The target is peptidase inhibitor I78 from Lysobacter, or possibly one domain of it, and the binder is an antibody Fv.

Target sequence: MAADAQTAATDTTTTGAADTTTTNSTVGGCNADAARSVVGQMASPDVIDQARLAAGAETARTLKPGQAVTMEFNGNRLNLDVDAGNTVTNVRCG

Starting design: VH: QVQLQESGPGLVKPSETLSLTCTVSGFSDSNLVVHWVRQAPGKGLEWLGVINLKGATKYNTPFTSRLTISVDTSKNQFSLKLSSVTAADTAVYYCARGTVSYMDHWGQGTLVTVSS VL: EIVLTQSPDFQSVTPKEKVTITCRASQSVEDYLHWYQQKPDQSPKLLIKHATTLVSGIPSRFSGSGSGTDFTLTINSLEAEDAATYYCQQAFVMPDTFGQGTKLEIK

A model of the two together, with the target as the first chain:
Amino acid sequence: MAADAQTAATDTTTTGAADTTTTNSTVGGCNADAARSVVGQMASPDVIDQARLAAGAETARTLKPGQAVTMEFNGNRLNLDVDAGNTVTNVRCG
Amino acid sequence: QVQLQESGPGLVKPSETLSLTCTVSGFSDSNLVVHWVRQAPGKGLEWLGVINLKGATKYNTPFTSRLTISVDTSKNQFSLKLSSVTAADTAVYYCARGTVSYMDHWGQGTLVTVSS
Amino acid sequence: EIVLTQSPDFQSVTPKEKVTITCRASQSVEDYLHWYQQKPDQSPKLLIKHATTLVSGIPSRFSGSGSGTDFTLTINSLEAEDAATYYCQQAFVMPDTFGQGTKLEIK
Repeated sequence: MAADAQTAATDTTTTGAADTTTTNSTVGGCNADAARSVVGQMASPDVIDQARLAAGAETARTLKPGQAVTMEFNGNRLNLDVDAGNTVTNVRCG
Repeated sequence: QVQLQESGPGLVKPSETLSLTCTVSGFSDSNLVVHWVRQAPGKGLEWLGVINLKGATKYNTPFTSRLTISVDTSKNQFSLKLSSVTAADTAVYYCARGTVSYMDHWGQGTLVTVSS
Repeated sequence: EIVLTQSPDFQSVTPKEKVTITCRASQSVEDYLHWYQQKPDQSPKLLIKHATTLVSGIPSRFSGSGSGTDFTLTINSLEAEDAATYYCQQAFVMPDTFGQGTKLEIK
């Protein structure tokens, strides 16, 4: 094993292999940081779908400014906060 | 123009690992998403999981301990490994592409029989 | 997990007639409900995406309706080549699930 680099994640320089270490989470793990690249994009259906898969979430929803939502936490859901123009401003699990 | 082709051994012994590949051609988009679906003889469709080109995956709940889906983007190949197989894993296995939500192009499927 | 229940399981139908297949979800899937056709010994083929949108290349005799929990696939003026098994699939909440299928035969 020639892992001579002091790399924490030599596997992440992957040759297209899935990063199974970050996706080996149990069913229902949500990691919003993995979906942060969608911030600044329009929340089209494709953007929402790609974000939930990237985050490892089961489902996703958009939340508009001032939208009334229950305070329930759902660790398997990605929330995409959007502005009035439907642009993603933040992503978070809950 | 998009084509998907499954390949792998048609016969696997119980307790061993079922291993399949799916080669995708005619691809043009960095947003490619591949699903794996199986169908036991005479039965309905069962979703196994999904992967994107960055390797993000989601698996169906009963399979989380046995299933690994992976991608090799240099070869446009997607792989499925299912460990510790039993006769209940006998099925036609499909790979399919589309969005995270639906599957608009399917491979022809490959029958895998789990038998002693 | 969201359960999709199709009705009927089986239907024998006469050519040129209208056929209706239903799919009921155990909880709302909004419009993340898709319909597939599978002819004998063939792979599934996407017919309708997002409950109502006909996929390019699919004959206009196929249509979809519904949202939330109750969905319908309609074949207006059935053709002999429409003999197949039809599946609904939801993708609103992973894991994706399929209905049990509806088999159509031609009289």

The site covers a helical stretch of the target from Asp46 to Ala54, the loop residues Gly56, Ala57 and Glu58, and Thr59 on a strand. The starting antibody meets it with the heavy-chain binding loops CDR-H1, CDR-H2 and CDR-H3, and with light-chain CDR-L3. Residues are numbered sequentially along each chain, not by an antibody scheme.

Every structure and binding outcome here is computed, and none comes from a measurement. Each design makes one swap in the working design, the best variant up to that point.

## Design 1: heavy-chain position 52

Isoleucine goes in place of heavy-chain Asn52, a CDR-H2 residue that rests against target Leu53. The predicted loss is large, and the starting design stays. The calculation cannot place the variant reliably on the target. A hydrophobic residue might seem a natural partner for leucine, but isoleucine branches close to the backbone and may not fit.

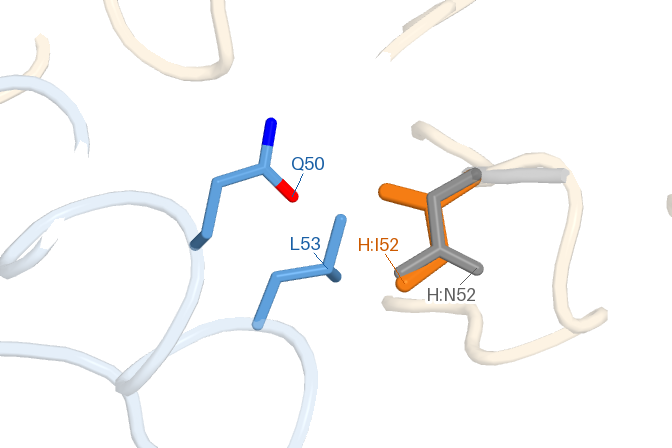
Isoleucine (orange) in place of heavy-chain Asn52 (gray), laid onto the earlier pose, with target Gln50 and Leu53 (blue). Throughout, dashed lines are the polar contacts of just the one model drawn; only those that persist from model to model count as bonds in the text.

## Design 2: heavy-chain position 52

Tyrosine goes in place of the same heavy-chain Asn52, beside target Leu53. This design comes out far behind in the prediction, with no dependable binding arrangement. The ring is probably too large, and together with isoleucine it suggests a preference for asparagine's compact, polar amide.

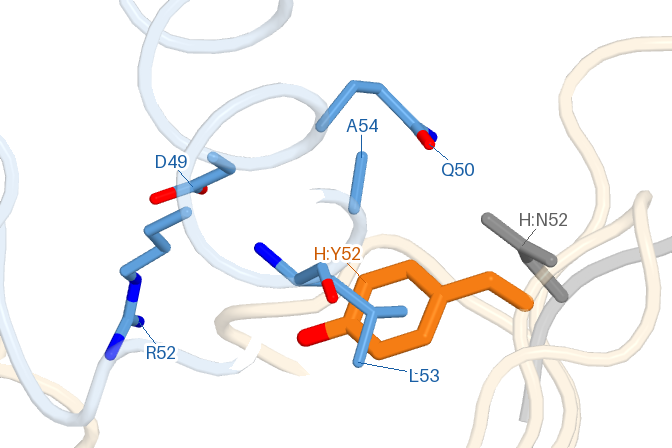
Tyrosine in place of heavy-chain Asn52, laid onto the earlier pose, with target Asp49, Gln50, Arg52, Leu53 and Ala54.

## Design 3: light-chain position 94

The swap is phenylalanine in place of light-chain Met94, which lies against target Glu58 and shares a backbone-to-backbone hydrogen bond with it. The calculation favors this variant, and it becomes the working design.

The pose shifts. Phenylalanine keeps the interactions with target Glu58 and also reaches target Arg52 and Leu53, while light-chain Val93 now meets target Glu58. The broad, rigid ring plausibly fills the space between helix and loop better than flexible methionine does.

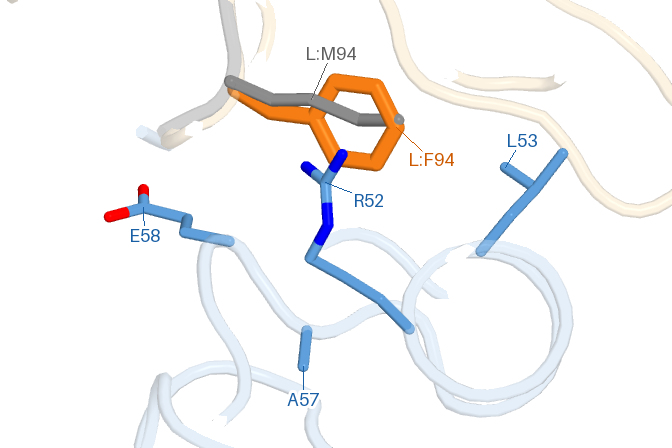
Phenylalanine in place of light-chain Met94, the old binder laid onto the new pose, with target Arg52, Leu53, Ala57 and Glu58.

## Design 4: light-chain position 93

Glutamate goes in place of light-chain Val93, the CDR-L3 residue now touching target Glu58. The swap is predicted to be tolerated, without advantage, so valine stays. In a shifted pose, the glutamate lies against target Thr59. Adding a charge makes so little difference that this side chain may be partly exposed to solvent.

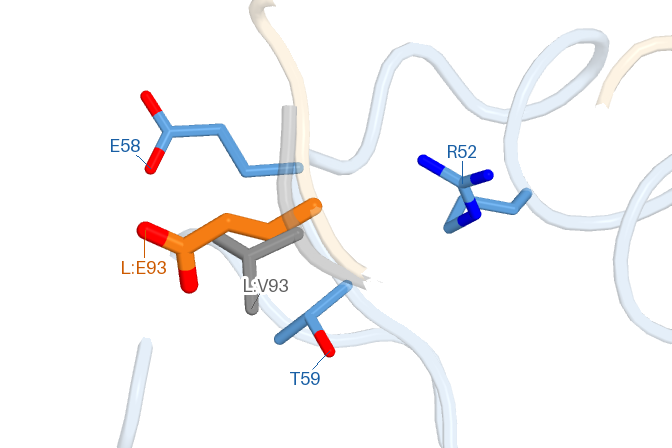
Glutamate in place of light-chain Val93, with target Arg52, Glu58 and Thr59.

## Design 5: heavy-chain position 58

Heavy-chain Lys58, in CDR-H2, contacts target Leu53 and Gly56 and hydrogen-bonds to that glycine's backbone. Arginine in its place is predicted to be highly damaging, and no trustworthy pose emerges. The positive charge survives, so shape is the likelier problem: a wide, flat guanidinium group may not fit where lysine's small amine does.

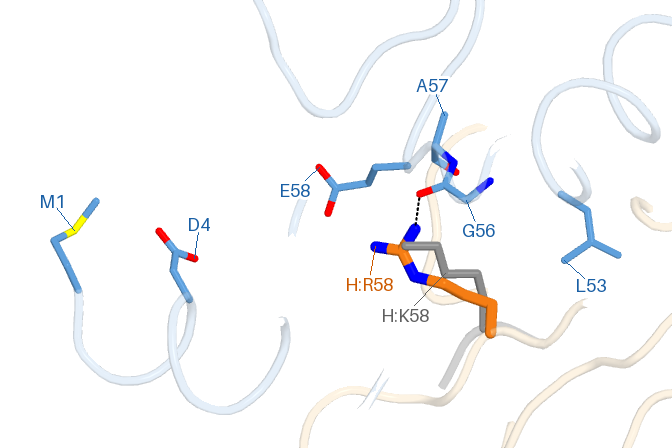
Arginine in place of heavy-chain Lys58, with target residues including Leu53, Gly56, Ala57 and Glu58.

## Design 6: heavy-chain position 100

This design has tryptophan in place of heavy-chain Val100, which sits in CDR-H3 against target Asp49 and Leu53. It is strongly disfavored by the calculation, and its placement is uncertain. Those target residues lie about a helical turn apart, and the space beside them probably holds a valine but not an indole ring.

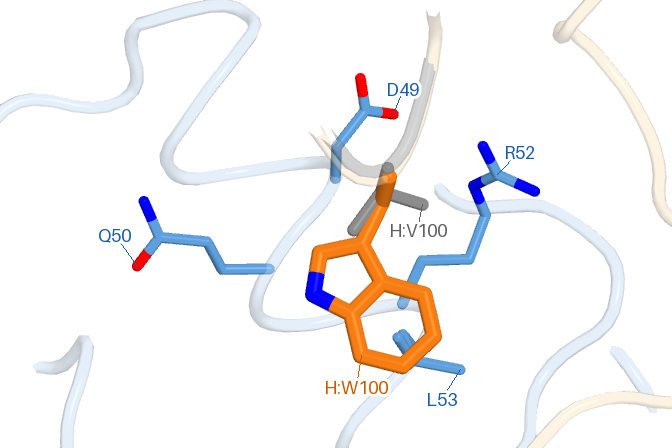
Tryptophan in place of heavy-chain Val100, laid onto the earlier pose, with target Asp49, Gln50, Arg52 and Leu53.

## Design 7: heavy-chain position 99

Phenylalanine goes in place of heavy-chain Thr99, a CDR-H3 residue that only grazes target Asp46. The design comes out behind in the prediction. The ring finds no lasting contact with the target, although heavy-chain Val33 now touches target Leu53 and heavy-chain Ser101 hydrogen-bonds to target Asp49. An unpartnered hydrophobic ring at an acidic edge may cost more than those additions return.

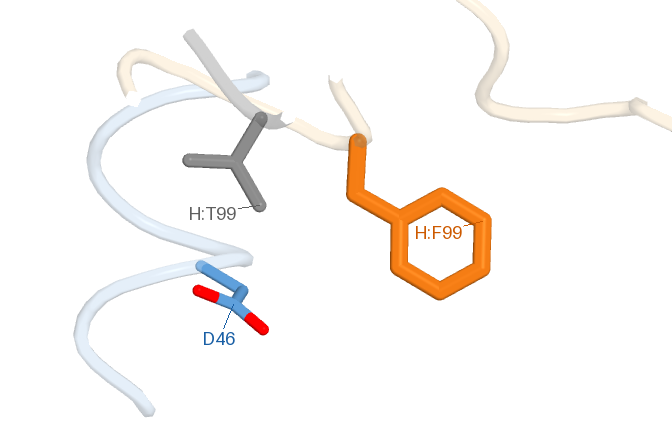
Phenylalanine in place of heavy-chain Thr99, with target Asp46.

## Design 8: light-chain position 94

Light-chain Phe94 spans target Arg52, Leu53 and Glu58, with a backbone hydrogen bond to the glutamate. Arginine in its place brings a large predicted loss and leaves no reliable pose. A salt bridge to target Glu58 is conceivable, but the swap removes the aromatic surface and probably brings positive charge close to target Arg52.

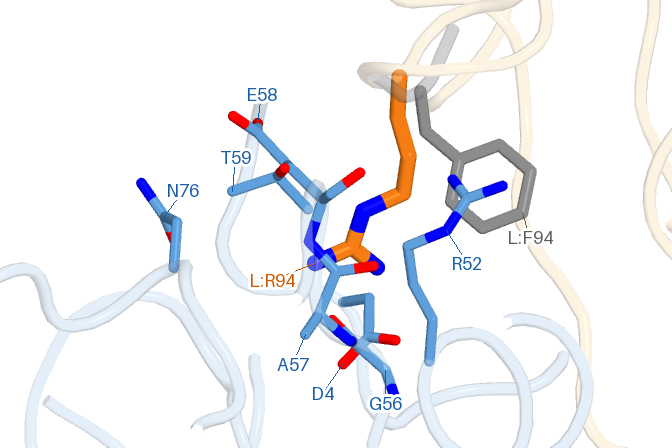
Arginine in place of light-chain Phe94, laid onto the earlier pose, with target residues including Arg52, Glu58 and Thr59.

## Design 9: heavy-chain position 50

The swap is leucine in place of heavy-chain Val50, another CDR-H2 contact with target Leu53. The variant falls far behind in the prediction, and the calculation settles on no convincing complex. Both residues are hydrophobic, so leucine's extra length and different branching presumably crowd a snug spot.

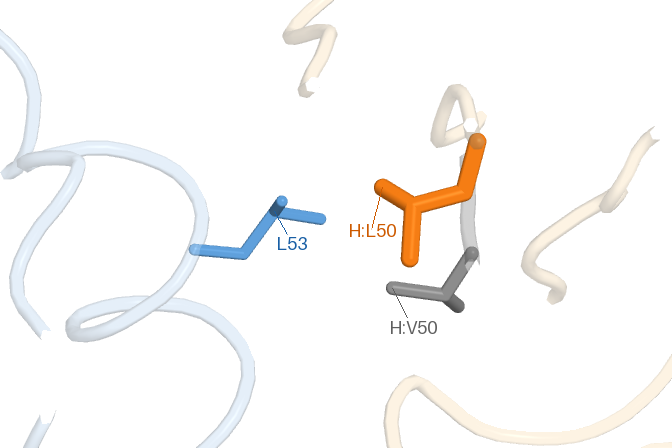
Leucine in place of heavy-chain Val50, with target Leu53.

## Design 10: light-chain position 91

Valine goes in place of light-chain Ala91, a CDR-L3 residue whose backbone hydrogen-bonds to target Arg52. The calculation strongly disfavors it and yields no dependable pose. Even a backbone contact can depend on the side chain: valine's added methyl groups may push the loop out of bonding position.

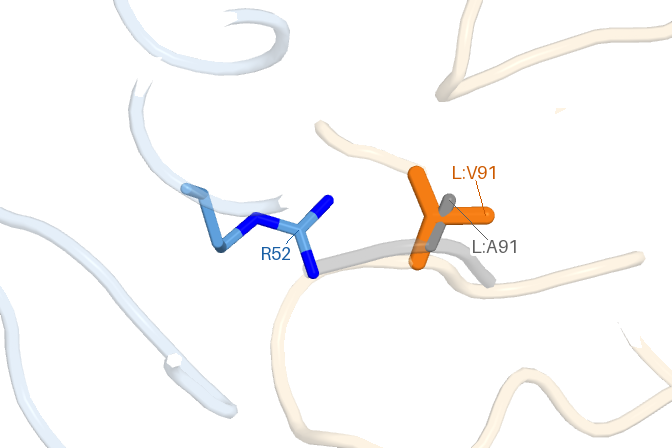
Valine in place of light-chain Ala91, laid onto the earlier pose, with target Arg52.

## Design 11: light-chain position 93

Serine goes in place of light-chain Val93, which rests against target Glu58. The result is a predicted gain, and serine joins light-chain Phe94 in the working design.

The pose shifts, with serine only brushing target Arg52, Glu58 and Thr59. These faint contacts do not explain the gain. Perhaps a small polar residue lets the loop settle more comfortably than either valine or glutamate does.

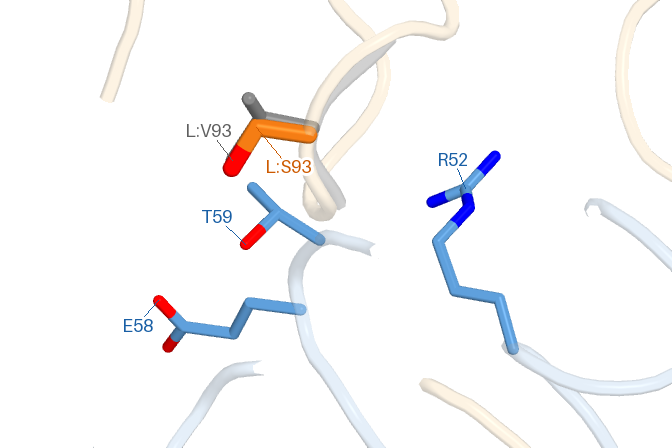
Serine in place of light-chain Val93, with target Arg52, Glu58 and Thr59.

## Design 12: heavy-chain position 58

This design has leucine in place of heavy-chain Lys58, which touches target Leu53 and Gly56 and bonds to the latter's backbone. A large predicted loss follows, with no well-defined complex. Leucine offers hydrocarbon surface, but its side chain cannot donate a hydrogen bond. Since arginine is also disfavored, the position seems to need both lysine's slender reach and its amine.

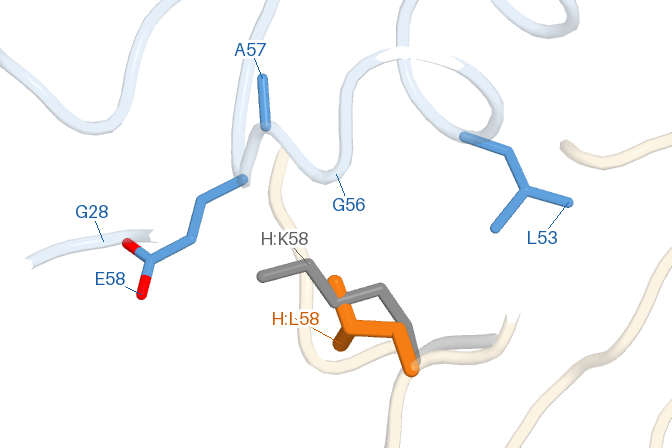
Leucine in place of heavy-chain Lys58, laid onto the earlier pose, with target residues including Leu53, Gly56, Ala57 and Glu58.

## Design 13: heavy-chain position 99

Asparagine goes in place of heavy-chain Thr99, in glancing contact with target Asp46. The design comes out about level in the prediction, and threonine is kept. The pose shifts and asparagine hydrogen-bonds to target Asp46. At the rim of an interface, such a bond may simply replace one to water, for little net benefit.

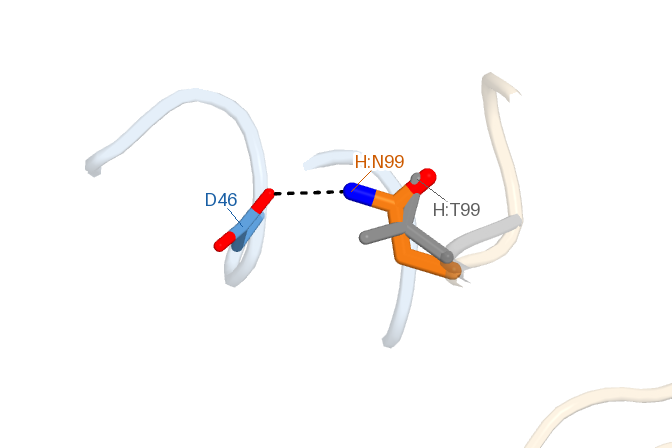
Asparagine in place of heavy-chain Thr99, the old binder laid onto the new pose, with target Asp46.

## Design 14: light-chain position 93

The swap is proline in place of light-chain Ser93, which lightly touches target Arg52, Glu58 and Thr59. It is predicted to be very damaging. Yet proline lies against target Glu58 and Thr59, and light-chain Phe92 gains contact with target Arg52, so the contacts do not account for the loss. Proline restricts the backbone and lacks an amide hydrogen, which may strain CDR-L3.

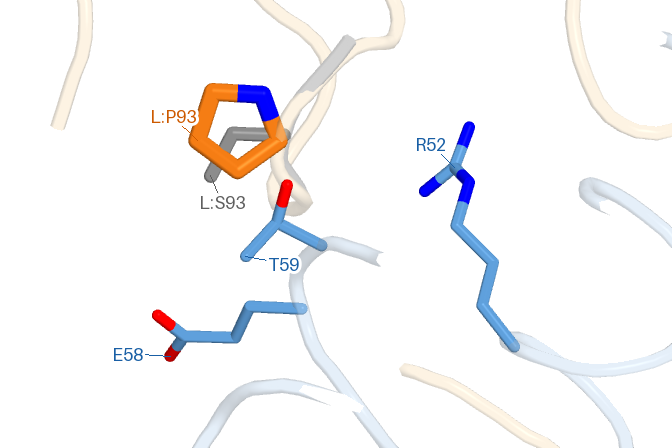
Proline in place of light-chain Ser93, with target Arg52, Glu58 and Thr59.

## Design 15: heavy-chain position 52

Tyrosine again goes in place of heavy-chain Asn52, next to target Leu53, this time with light-chain Ser93 and Phe94 present. The design comes out far behind in the prediction and cannot be placed with confidence. The repeated result suggests a local problem of fit that the light-chain swaps do not relieve.

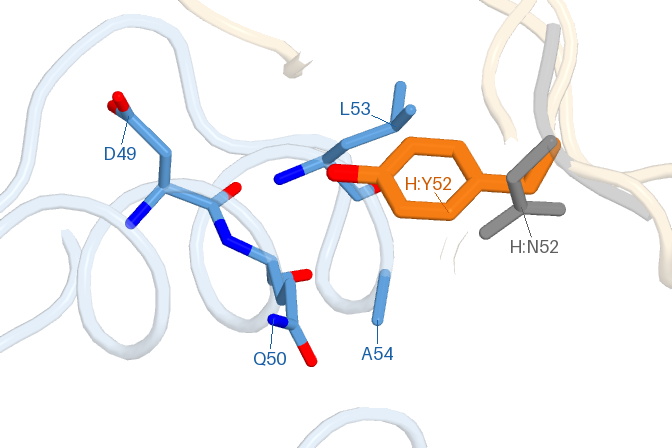
Tyrosine in place of heavy-chain Asn52, laid onto the earlier pose, with target Asp49, Gln50, Leu53 and Ala54.

## Design 16: light-chain position 91

Serine goes in place of light-chain Ala91, whose backbone bonds to target Arg52. The swap is predicted to be advantageous and is carried into the working design.

The backbone hydrogen bond remains, and heavy-chain Ser101 gains one to target Asp49. Serine may be small enough to fit where valine does not, while its hydroxyl subtly adjusts the neighboring loops. The new bond is no guarantee of a gain, since it also appears in the disfavored Design 7.

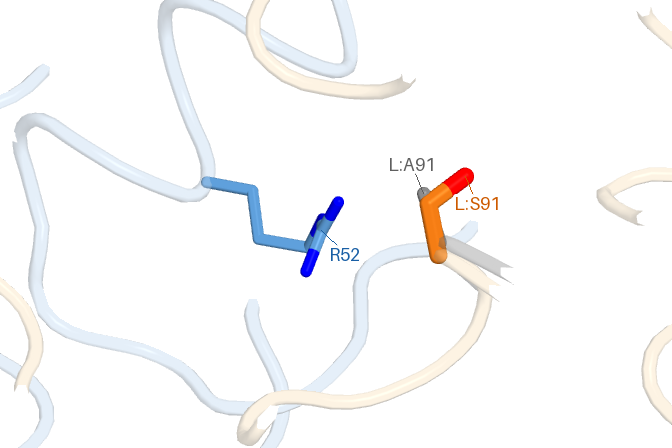
Serine in place of light-chain Ala91, with target Arg52.

## Design 17: light-chain position 94

This design has histidine in place of light-chain Phe94, which contacts target Arg52, Leu53 and Glu58 and bonds to the glutamate's backbone. The predicted loss is large, and no credible pose remains. A ring alone is apparently not enough. With methionine, arginine and histidine all trailing phenylalanine, the position seems to prefer a broad, nonpolar face.

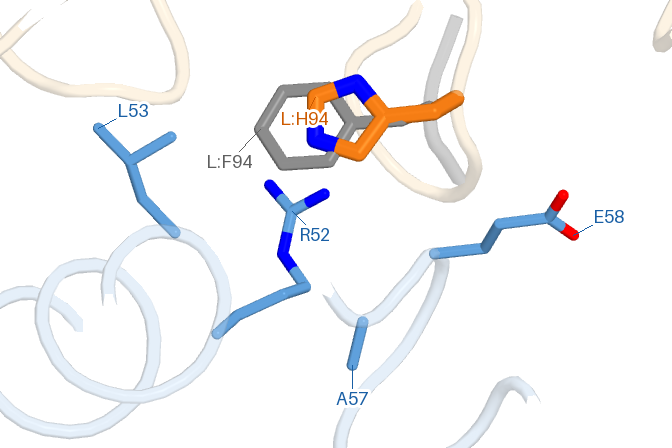
Histidine in place of light-chain Phe94, laid onto the earlier pose, with target Arg52, Leu53, Ala57 and Glu58.

## Design 18: heavy-chain position 100

Tyrosine goes in place of heavy-chain Val100, which nestles against target Asp49 and Leu53. The calculation heavily disfavors the swap and leaves the binding arrangement unresolved. As with tryptophan, the likely cause is too much bulk against the helix.

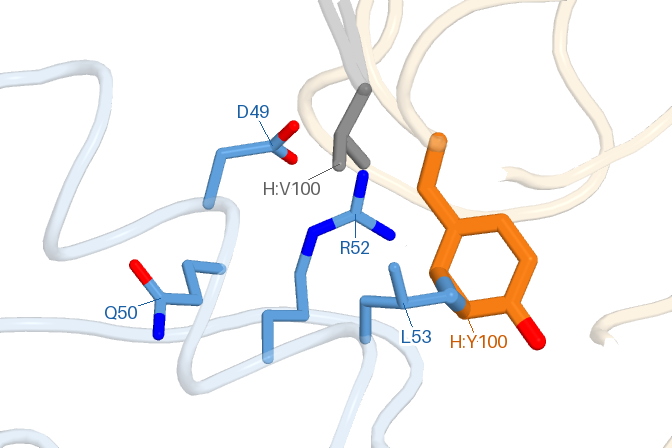
Tyrosine in place of heavy-chain Val100, with target Asp49, Gln50, Arg52 and Leu53.

## The resulting antibody

Design 16 is the best overall. It carries serine in place of light-chain Ala91, serine in place of light-chain Val93 and phenylalanine in place of light-chain Met94, with the heavy chain unchanged. It comes out far ahead of the start in the prediction, and its interface is modelled with confidence.

Final design: VH: QVQLQESGPGLVKPSETLSLTCTVSGFSDSNLVVHWVRQAPGKGLEWLGVINLKGATKYNTPFTSRLTISVDTSKNQFSLKLSSVTAADTAVYYCARGTVSYMDHWGQGTLVTVSS VL: EIVLTQSPDFQSVTPKEKVTITCRASQSVEDYLHWYQQKPDQSPKLLIKHATTLVSGIPSRFSGSGSGTDFTLTINSLEAEDAATYYCQQSFSFPDTFGQGTKLEIK

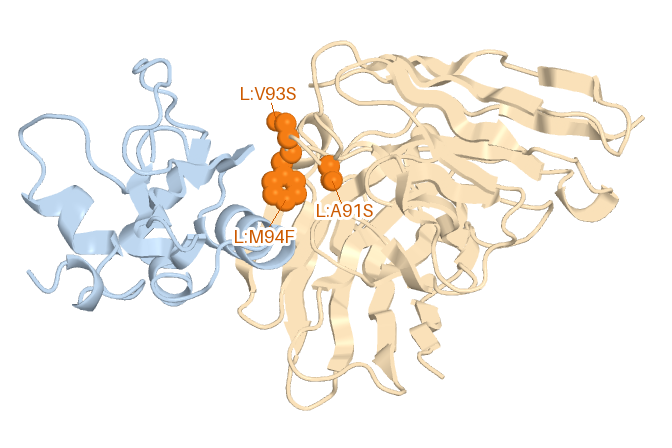
The whole final complex, with the target pale blue, the binder pale orange and the side chains that differ from the start as orange spheres.

## What this target wants from a binder

The predictions favor a close fit around target Leu53, supplied by heavy-chain Val50, Asn52, Ala56, Lys58 and Val100 together with light-chain Phe94. On the heavy chain, they prefer compact valines at positions 50 and 100, a small amide at 52, and lysine at 58 to reach the backbone of target Gly56. Heavy-chain Ser101 adds a hydrogen bond to target Asp49, while heavy-chain position 99 accepts either threonine or asparagine.

On the light chain, they favor a nonpolar aromatic ring at 94, bridging the target's helix and loop, and small serines at 91 and 93. Backbone hydrogen bonds tie this binder loop to target Arg52 and Glu58, and light-chain Phe92 rests against target Thr59.

The calculation disfavors added bulk or altered shape at heavy-chain positions 50, 52, 58 and 100, even in conservative swaps, as well as phenylalanine at heavy-chain 99. In the light chain, it argues against valine at 91, proline at 93, and a polar or positively charged side chain at 94.